# Shaping a minibinder against a Vibrio cytidylyltransferase

The target, an IspD/TarI family cytidylyltransferase from Vibrio: MNYALIFAGGVGSRMNYGDIPKQFLTIGGKSIIILTIEKFDQHEDIDGILVVCVKEHINRLSSELQEHQVAKIIDVIPGGSTAQESILIGLKKLKEFNNKNNTILIHDGVRPVIDDDLITRNINTVAKHGSSVTIVPCKETILYRDGEESSGYSALERSNCIIARAPQCFKIDDVLPAAESSYTEQLEFIDTYSLMEHCGVKASFVEGQHSNIKITTIDDYLMAKNLLEGKYLNE

The starting design, a 79-residue minibinder: GMSAEELARRFERVFKEALRSRGLDAVDVDVAGVGDPFQVIIARKDEDGEYDDPIILRLTRREIEALLRAAERELRRAS

Here is the predicted structure of the unmutated complex.
Amino acid sequence: MNYALIFAGGVGSRMNYGDIPKQFLTIGGKSIIILTIEKFDQHEDIDGILVVCVKEHINRLSSELQEHQVAKIIDVIPGGSTAQESILIGLKKLKEFNNKNNTILIHDGVRPVIDDDLITRNINTVAKHGSSVTIVPCKETILYRDGEESSGYSALERSNCIIARAPQCFKIDDVLPAAESSYTEQLEFIDTYSLMEHCGVKASFVEGQHSNIKITTIDDYLMAKNLLEGKYLNE
Amino acid sequence: GMSAEELARRFERVFKEALRSRGLDAVDVDVAGVGDPFQVIIARKDEDGEYDDPIILRLTRREIEALLRAAERELRRAS
């Protein structure tokens, strides 16, 4: 089985930006989190969707999910104080829901610009290699300085610089124990990829499009709005 | 000499301190892959405490040692 684990809001904060939490800003009359969830709901190879969000948003999100007839929702449950904790909570729930070595696609609730092909390629890569992490190439040259004032700057090879995105996908019997161990040891990681690499689970990479962005700023929102409203067919 | 594991843990600690000494408290660093190459993961926290999409750097031992030396110099200047 292939389950999407969508985590949204409440990552170390319960505060709203302005009067509307970011995940509930709308594009084309739908909230960003609904647009994100629908990408997985509409994919033929996704069998279920678990959403982990701030407790205060569960009723609103559940109402919106019902309004838009999102068919594959398993549950909407409260998260923890960090994204890492929320993902662990979600993984435990999914293992309880179906006690098999399922594939879990871990994805941000504010990342609506994703296509079917990326989801398919992630599922296939997990089936073949045990893990799959969506990446995009870094377009900037990164410079570092070695030595004192007399030394120049050196450029890193751009092929050695990538940006980790989502989905980040693993077999539940690999990611759940790693997440539990990390929580027990009070180890915090930037994302699930870094957690899994620390625990010795080597990731396979799947290249996504540069438009696969997490919406965190007004500029991100405007970019996503333009792409999703179909104004431009270019990426 | 320092083992690859010791280098990775020292780099995480020292580089984080150097970032904080420059007022970059919102930037975090993990060394996820230990060996050659080292996989160094860097991300900034936003106002909500959520990380931006991280940059993954695949660094040779020489490159991570160079960055560690630069971070150590930064800490000496800050103290």

The binder's third strand pairs with the target's backbone from Asn160 to Ala164. Its first two strands cover target Ile190 and the helix bearing Tyr193, Ser194 and Glu197. An acidic binder loop approaches target Arg111, Arg165 and Lys214, while the binder's second helix lies near target Asp146.

All structures and binding changes here come from computation, and none is an experimental observation. Each design is made from, and compared with, the template, meaning the best design so far.

## The Ile190 patch and the binder's second helix

Binder Ala43, in the second strand, rests against target Ile190, and loop residue Asp52 grazes target Thr216. What happens with p.Ala43Thr and p.Asp52Glu together?

Result: Predicted affinity falls sharply, and the template stays. No reliable bound arrangement emerges, so there are no new contacts to read. Branched threonine may crowd Ile190, but either change could be responsible.

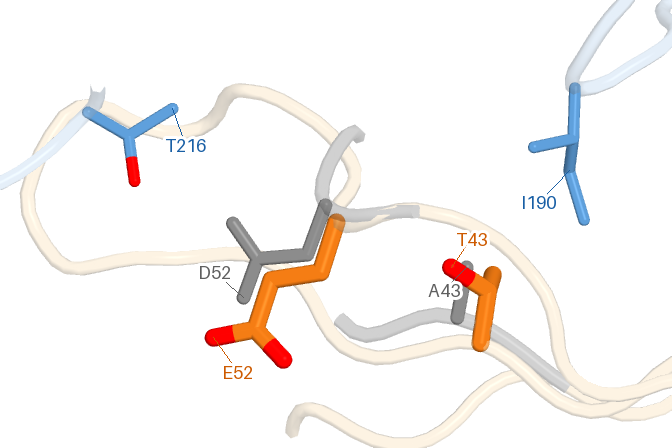
The p.Ala43Thr and p.Asp52Glu changes near target Ile190 and Thr216, with old side chains gray, new ones orange and target residues blue. In every panel, a dashed line is a polar contact in that particular model; the description keeps to bonds found in a majority of the models.

In the binder's second helix, Ala66 sits against target Asp146. How does p.Ala66Glu fare?

Result: Predicted affinity holds about level, and the change is set aside. Glu66 only brushes target Tyr144, suggesting that it avoids the like-charged aspartate without finding a useful partner.

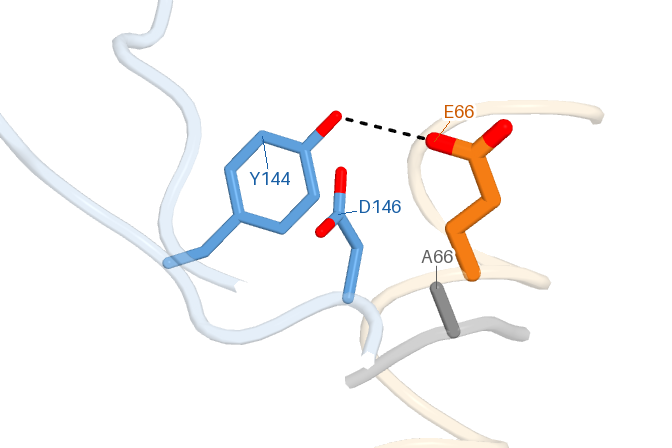
The p.Ala66Glu change with target Tyr144 and Asp146.

Binder loop residue Tyr51 leans on target Ile190 and hydrogen-bonds through its backbone to target Lys214. Ile55, in the third strand, skims target Ile142, Cys161 and Ile162. What follows from p.Tyr51Val with p.Ile55Leu?

Result: The design underperforms in silico and is dropped. Val51 keeps the backbone bond but loses Ile190, while Leu55 settles against target Cys138 and Ile142. Losing the ring's cover over Ile190 plausibly outweighs that new packing.

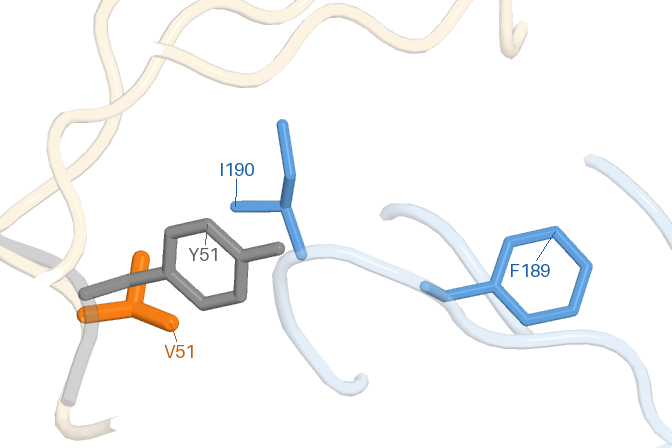
The p.Tyr51Val change with target Phe189 and Ile190.

Gln39, in the binder's second strand, hydrogen-bonds to target Tyr193, and helical Ala70 hardly reaches target Arg145. What do p.Gln39Tyr and p.Ala70Tyr do?

Result: Predicted affinity is essentially unchanged, so the template stands. Tyr39 gives up the hydrogen bond, Tyr70 lies against Arg145, and binder Asp30 gains contact with target Ser194. Gains and losses may cancel.

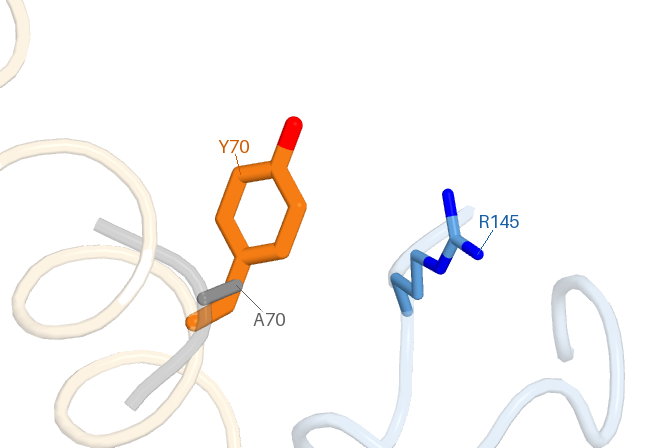
The p.Ala70Tyr change with target Arg145.

## The paired strand and its neighbours

Binder Arg58, in the third strand, touches target Asn160 and shares a backbone hydrogen bond with it. Helical Glu74 has no lasting target contact. What is the effect of p.Arg58Phe with p.Glu74Val?

Result: Predicted affinity rises, and this design becomes the template. Phe58 preserves the Asn160 contacts and adds packing against target Ile162 and Phe205, nonpolar partners well suited to an aromatic ring. Val74 stays off the target, while binder Arg77 gains a salt bridge to target Glu148. The ring is the likeliest contributor, though it is not tested alone.

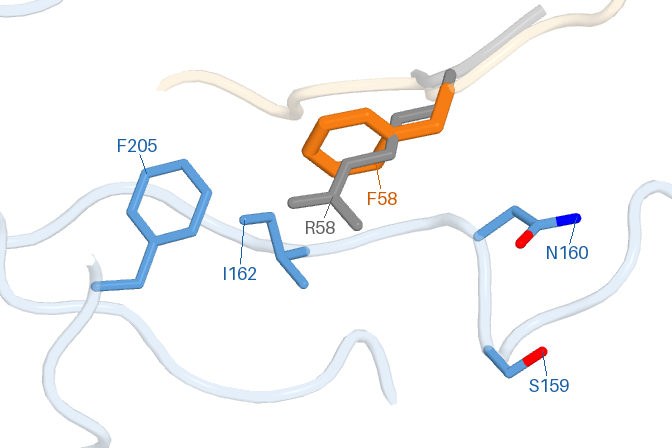
The p.Arg58Phe change with target Ser159, Asn160, Ile162 and Phe205.

In this template, the binder's helical Arg73 lightly touches the target from Arg145 to Glu148. Does p.Arg73Ala matter?

Result: Predicted affinity hardly moves, and the template is kept. Ala73 has no persistent contact, and binder Asp46 and Asp52 lose their salt bridges to target Arg14. These interactions appear to contribute little.

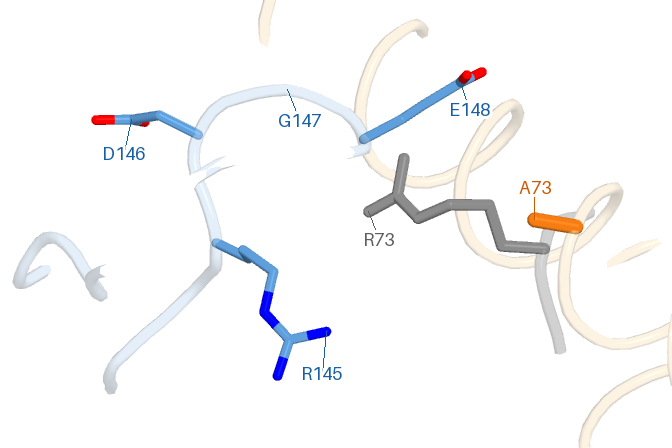
The p.Arg73Ala change with target Arg145, Asp146, Gly147 and Glu148.

Binder loop residue Asp53 forms salt bridges with target Arg111 and Arg165, while helical Glu63 grazes target Leu156. How do p.Asp53Glu and p.Glu63Ser compare?

Result: The pair is expected to reduce affinity and is discarded. Glu53 retains Arg165 and contacts target Ile163, but loses Arg111. Ser63 just reaches target Tyr144. Binder Asp52 gains a hydrogen bond to target Thr216, while the loop loses contacts with target Ser13, Arg14 and Lys22. The extra methylene at 53 may misplace the charge and unsettle the loop.

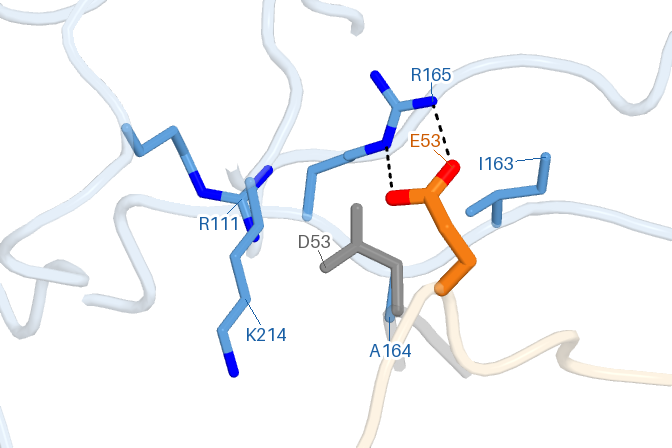
The p.Asp53Glu change with target Arg111, Ile163, Ala164, Arg165 and Lys214.

In the binder's third strand, Phe58 contacts target Asn160, Ile162 and Phe205, and Leu59 meets target Leu156. What if they swap, through p.Phe58Leu and p.Leu59Phe?

Result: Predicted affinity decreases, leaving the template in place. Leu58 keeps only Asn160, Phe59 scarcely meets Leu156, and binder Leu67 leaves target Tyr144. New first-strand contacts with target Tyr193 and Ser194 do not compensate. Leucine probably lacks the reach of the ring at 58.

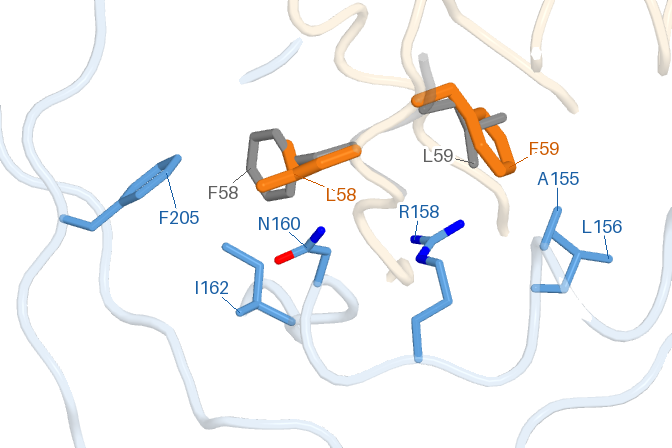
The p.Phe58Leu and p.Leu59Phe changes with target Leu156, Asn160, Ile162 and Phe205.

## The acidic loop and the surrounding contacts

Binder loop residue Asp52 now pairs with target Arg14. What does p.Asp52Gly do?

Result: The design performs much like the template in silico and is not adopted. Gly52 makes no stable contact, while binder Glu50 moves against target Gly9. The salt bridge seems dispensable, as exposed ion pairs often are.

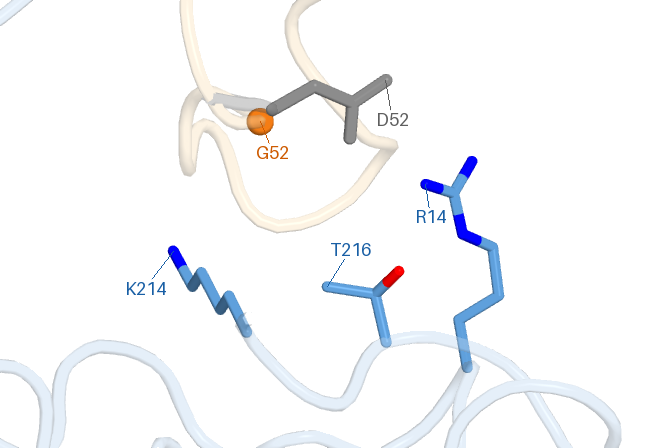
The p.Asp52Gly change with target Arg14, Lys214 and Thr216.

Binder Ala43 contacts target Ile190, and helical Arg69 forms a salt bridge with target Asp146. What comes of p.Ala43Pro with p.Arg69Met?

Result: Predicted affinity falls, so neither is kept. Pro43 still meets Ile190, but Met69 loses the bridge and binder Asp28 leaves Ile190. Binder Asp46 shifts from target Arg14 to Thr216, and binder Pro54 gains target Asp191. Proline, lacking a backbone NH, may distort the strand, though the lost bridge could also matter.

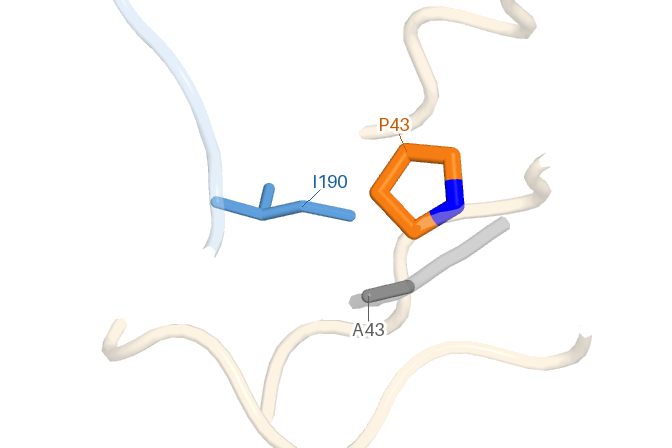
The p.Ala43Pro change with target Ile190.

Binder loop residue Asp48 touches target Gly10 and hydrogen-bonds to Gly12 and Ser13. Binder Ile56 pairs its backbone with target Ile162 and nestles among Ile162, Ala164 and Tyr193. How do p.Asp48Tyr and p.Ile56Tyr fare?

Result: This design underperforms in silico, and the template remains. Tyr48 trades its hydrogen bonds for packing along target Val11 to Ser13. Tyr56 keeps the old contacts, adds target Phe205 and hydrogen-bonds to target Asp191. Lost bonds at 48 or crowding at 56 may outweigh these additions.

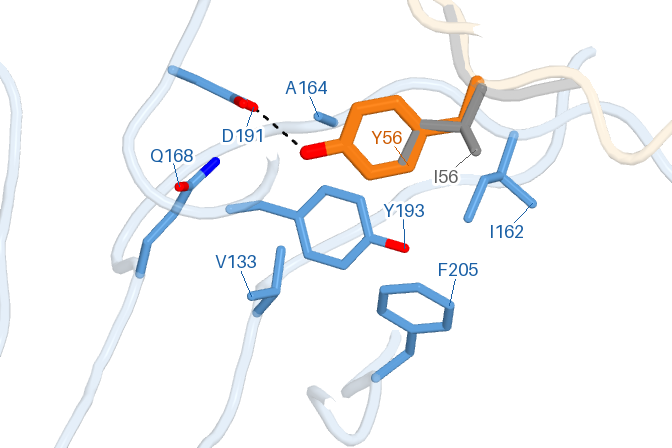
The p.Ile56Tyr change with target Ile162, Ala164, Asp191, Tyr193 and Phe205.

Binder loop residue Glu47 lies against target Ser13. What about p.Glu47Leu?

Result: Predicted affinity stays similar, and the change is left out. Leu47 only grazes Ser13, binder Asp46 switches from target Arg14 to Lys22, and binder Asp48 exchanges a hydrogen bond to target Gly12 for packing. This loop seems able to settle in several comparable ways.

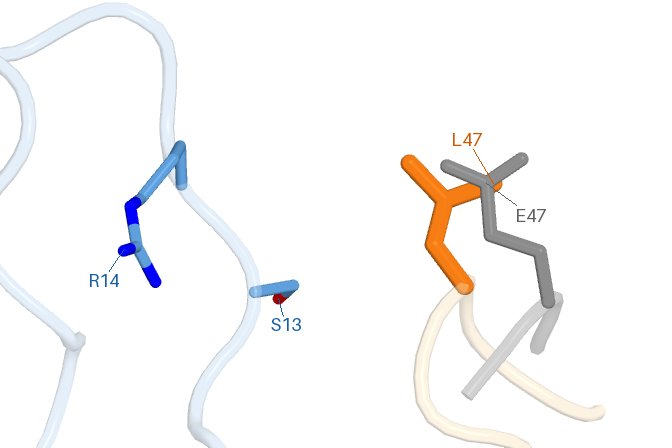
The p.Glu47Leu change with target Ser13 and Arg14.

## The binder's sheet and its loops

Val34, in the loop after the binder's first strand, has no regular target partner, and helical Ala66 now skims target Tyr144 and Asp146. What happens with p.Val34Arg and p.Ala66Glu?

Result: The pair is expected to enhance affinity, and both changes enter the template. Arg34 brushes target Cys199 and Gly200, while Glu66 has no lasting contact. Binder Asp30 gains packing with target Phe189 and Ser194, plus a hydrogen bond to Ser194. Since p.Ala66Glu alone was neutral on an earlier template, Arg34 is the likelier cause, perhaps through its charge near target Glu197. Its direct contacts explain little.

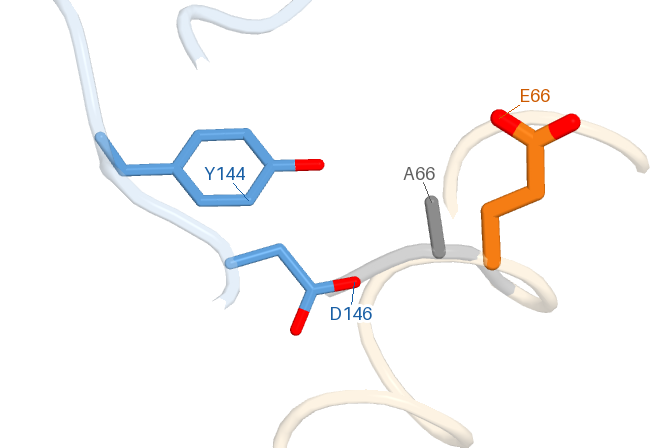
The p.Ala66Glu change with target Tyr144 and Asp146.

Binder Ala43 rests on target Ile190, and binder Phe58 on target Asn160, Ile162 and Phe205. What do p.Ala43Ile and p.Phe58Met bring?

Result: Predicted affinity decreases steeply, and the template is retained. The binder shifts position. Ile43 still touches Ile190, but binder Asp28 loses that contact, and Asp30 loses target Phe189 and its bond to the Ile190 backbone. Met58 keeps only hydrogen bonds to Asn160. Bulk at 43 may pry the sheet away, compounding the loss of the ring.

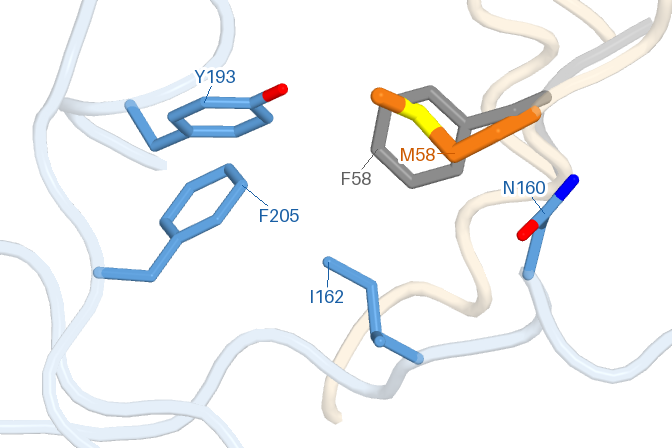
The p.Phe58Met change with target Asn160, Ile162, Tyr193 and Phe205.

Binder loop residue Glu50 forms salt bridges with target Lys22 and Lys214 and hydrogen-bonds to the target's Gly10 backbone. How does the shorter p.Glu50Asp perform?

Result: Predicted affinity is about the same, so Glu50 stays. Asp50 makes only glancing contact with target Gly9, Ala83 and Lys214. The lost bonds may be worth little more than the cost of displacing water to form them.

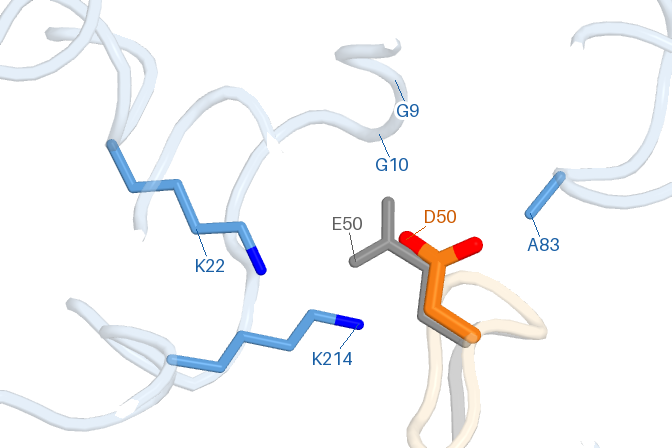
The p.Glu50Asp change with target Gly9, Gly10, Lys22, Ala83 and Lys214.

Leu57, in the binder's third strand, contacts target Cys161. What is the effect of p.Leu57Val?

Result: The design matches the template in silico and does not replace it. Val57 touches both target Leu156 and Cys161, so either aliphatic side chain appears adequate.

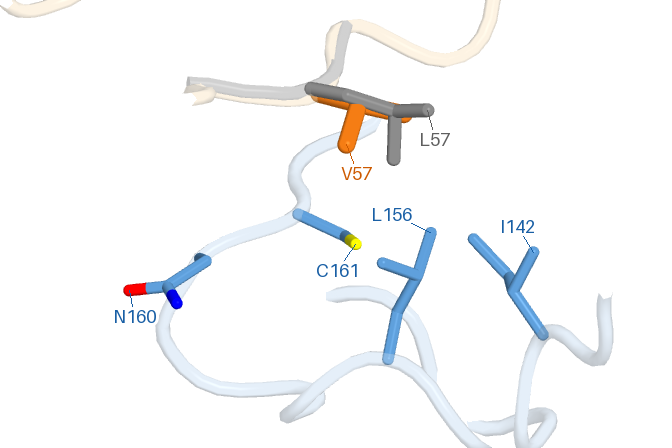
The p.Leu57Val change with target Ile142, Leu156, Asn160 and Cys161.

Binder Gln39, in the second strand, now hydrogen-bonds to both target Tyr193 and Glu197. What does p.Gln39Phe do?

Result: The change is expected to reduce affinity and is rejected. Phe39 lies against Glu197 but can make neither bond, the probable cost. The earlier, neutral tyrosine design gave up only one bond here and carried a second change that may have compensated.

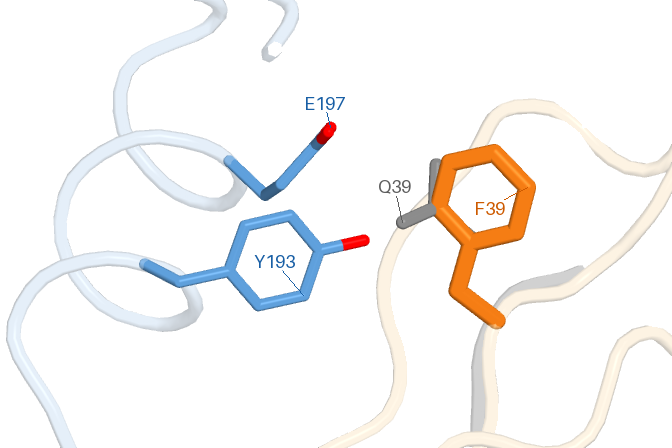
The p.Gln39Phe change with target Tyr193 and Glu197.

Ala32, in the binder's first strand, sits against target Glu197. How does p.Ala32Phe fare?

Result: It outperforms the template in silico and takes its place. Phe32 spreads across target Ser194, Glu197 and His198, although binder Asp30 loses target Phe189. The ring probably covers helix surface that alanine cannot reach, with no side-chain hydrogen bond to sacrifice.

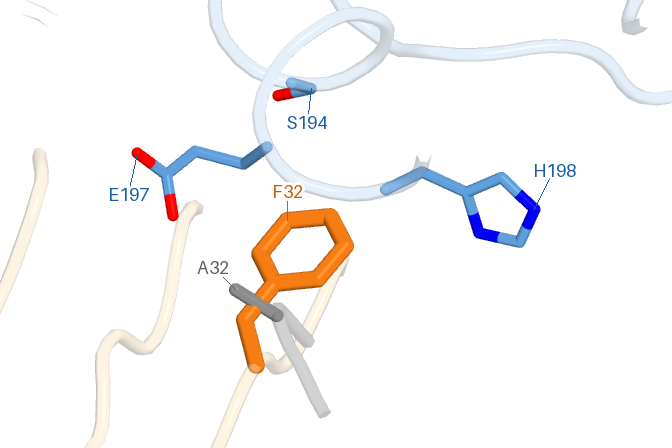
The p.Ala32Phe change with target Ser194, Glu197 and His198.

## The whole interface

The best design carries p.Ala32Phe, p.Val34Arg, p.Arg58Phe, p.Ala66Glu and p.Glu74Val, and its predicted affinity is far above that of the start. In its confidently modelled complex, binder Arg34 forms a salt bridge with target Glu197.

Its sequence: GMSAEELARRFERVFKEALRSRGLDAVDVDVFGRGDPFQVIIARKDEDGEYDDPIILFLTRREIEELLRAAERVLRRAS

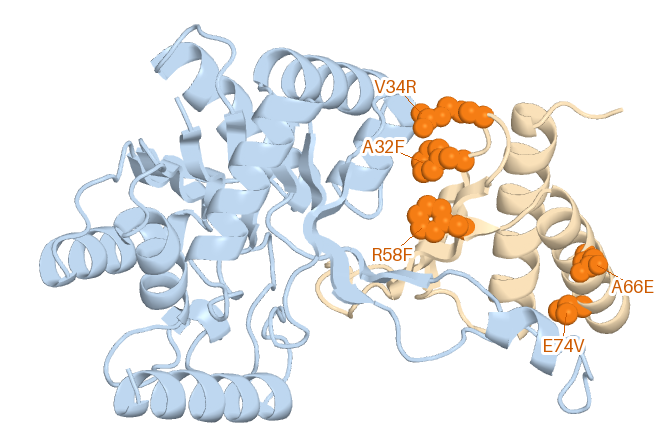
The whole complex, with the target pale blue, the binder pale orange and side chains differing from the start as orange spheres.

The predictions favor a binder that pairs its third strand with the target through backbone bonds at positions 54, 56 and 58, and has phenylalanine at 58 to reach target Ile162 and Phe205. Against the target helix, they favor an aromatic ring at binder position 32, hydrogen-bonding glutamine at 39 and probably a positive charge at 34.

On less direct evidence, from paired changes, they favor keeping binder Ala43 and Tyr51 against target Ile190, Ile56 beside target Ile162 and Tyr193, and the short Asp53 between target Arg111 and Arg165. Binder positions 47, 50, 52, 57, 66 and 73 tolerate the neutral substitutions described above. The changes to avoid, by these predictions, are larger residues or proline at 43, leucine or methionine at 58, and nonpolar bulk that replaces the hydrogen bonds at 39.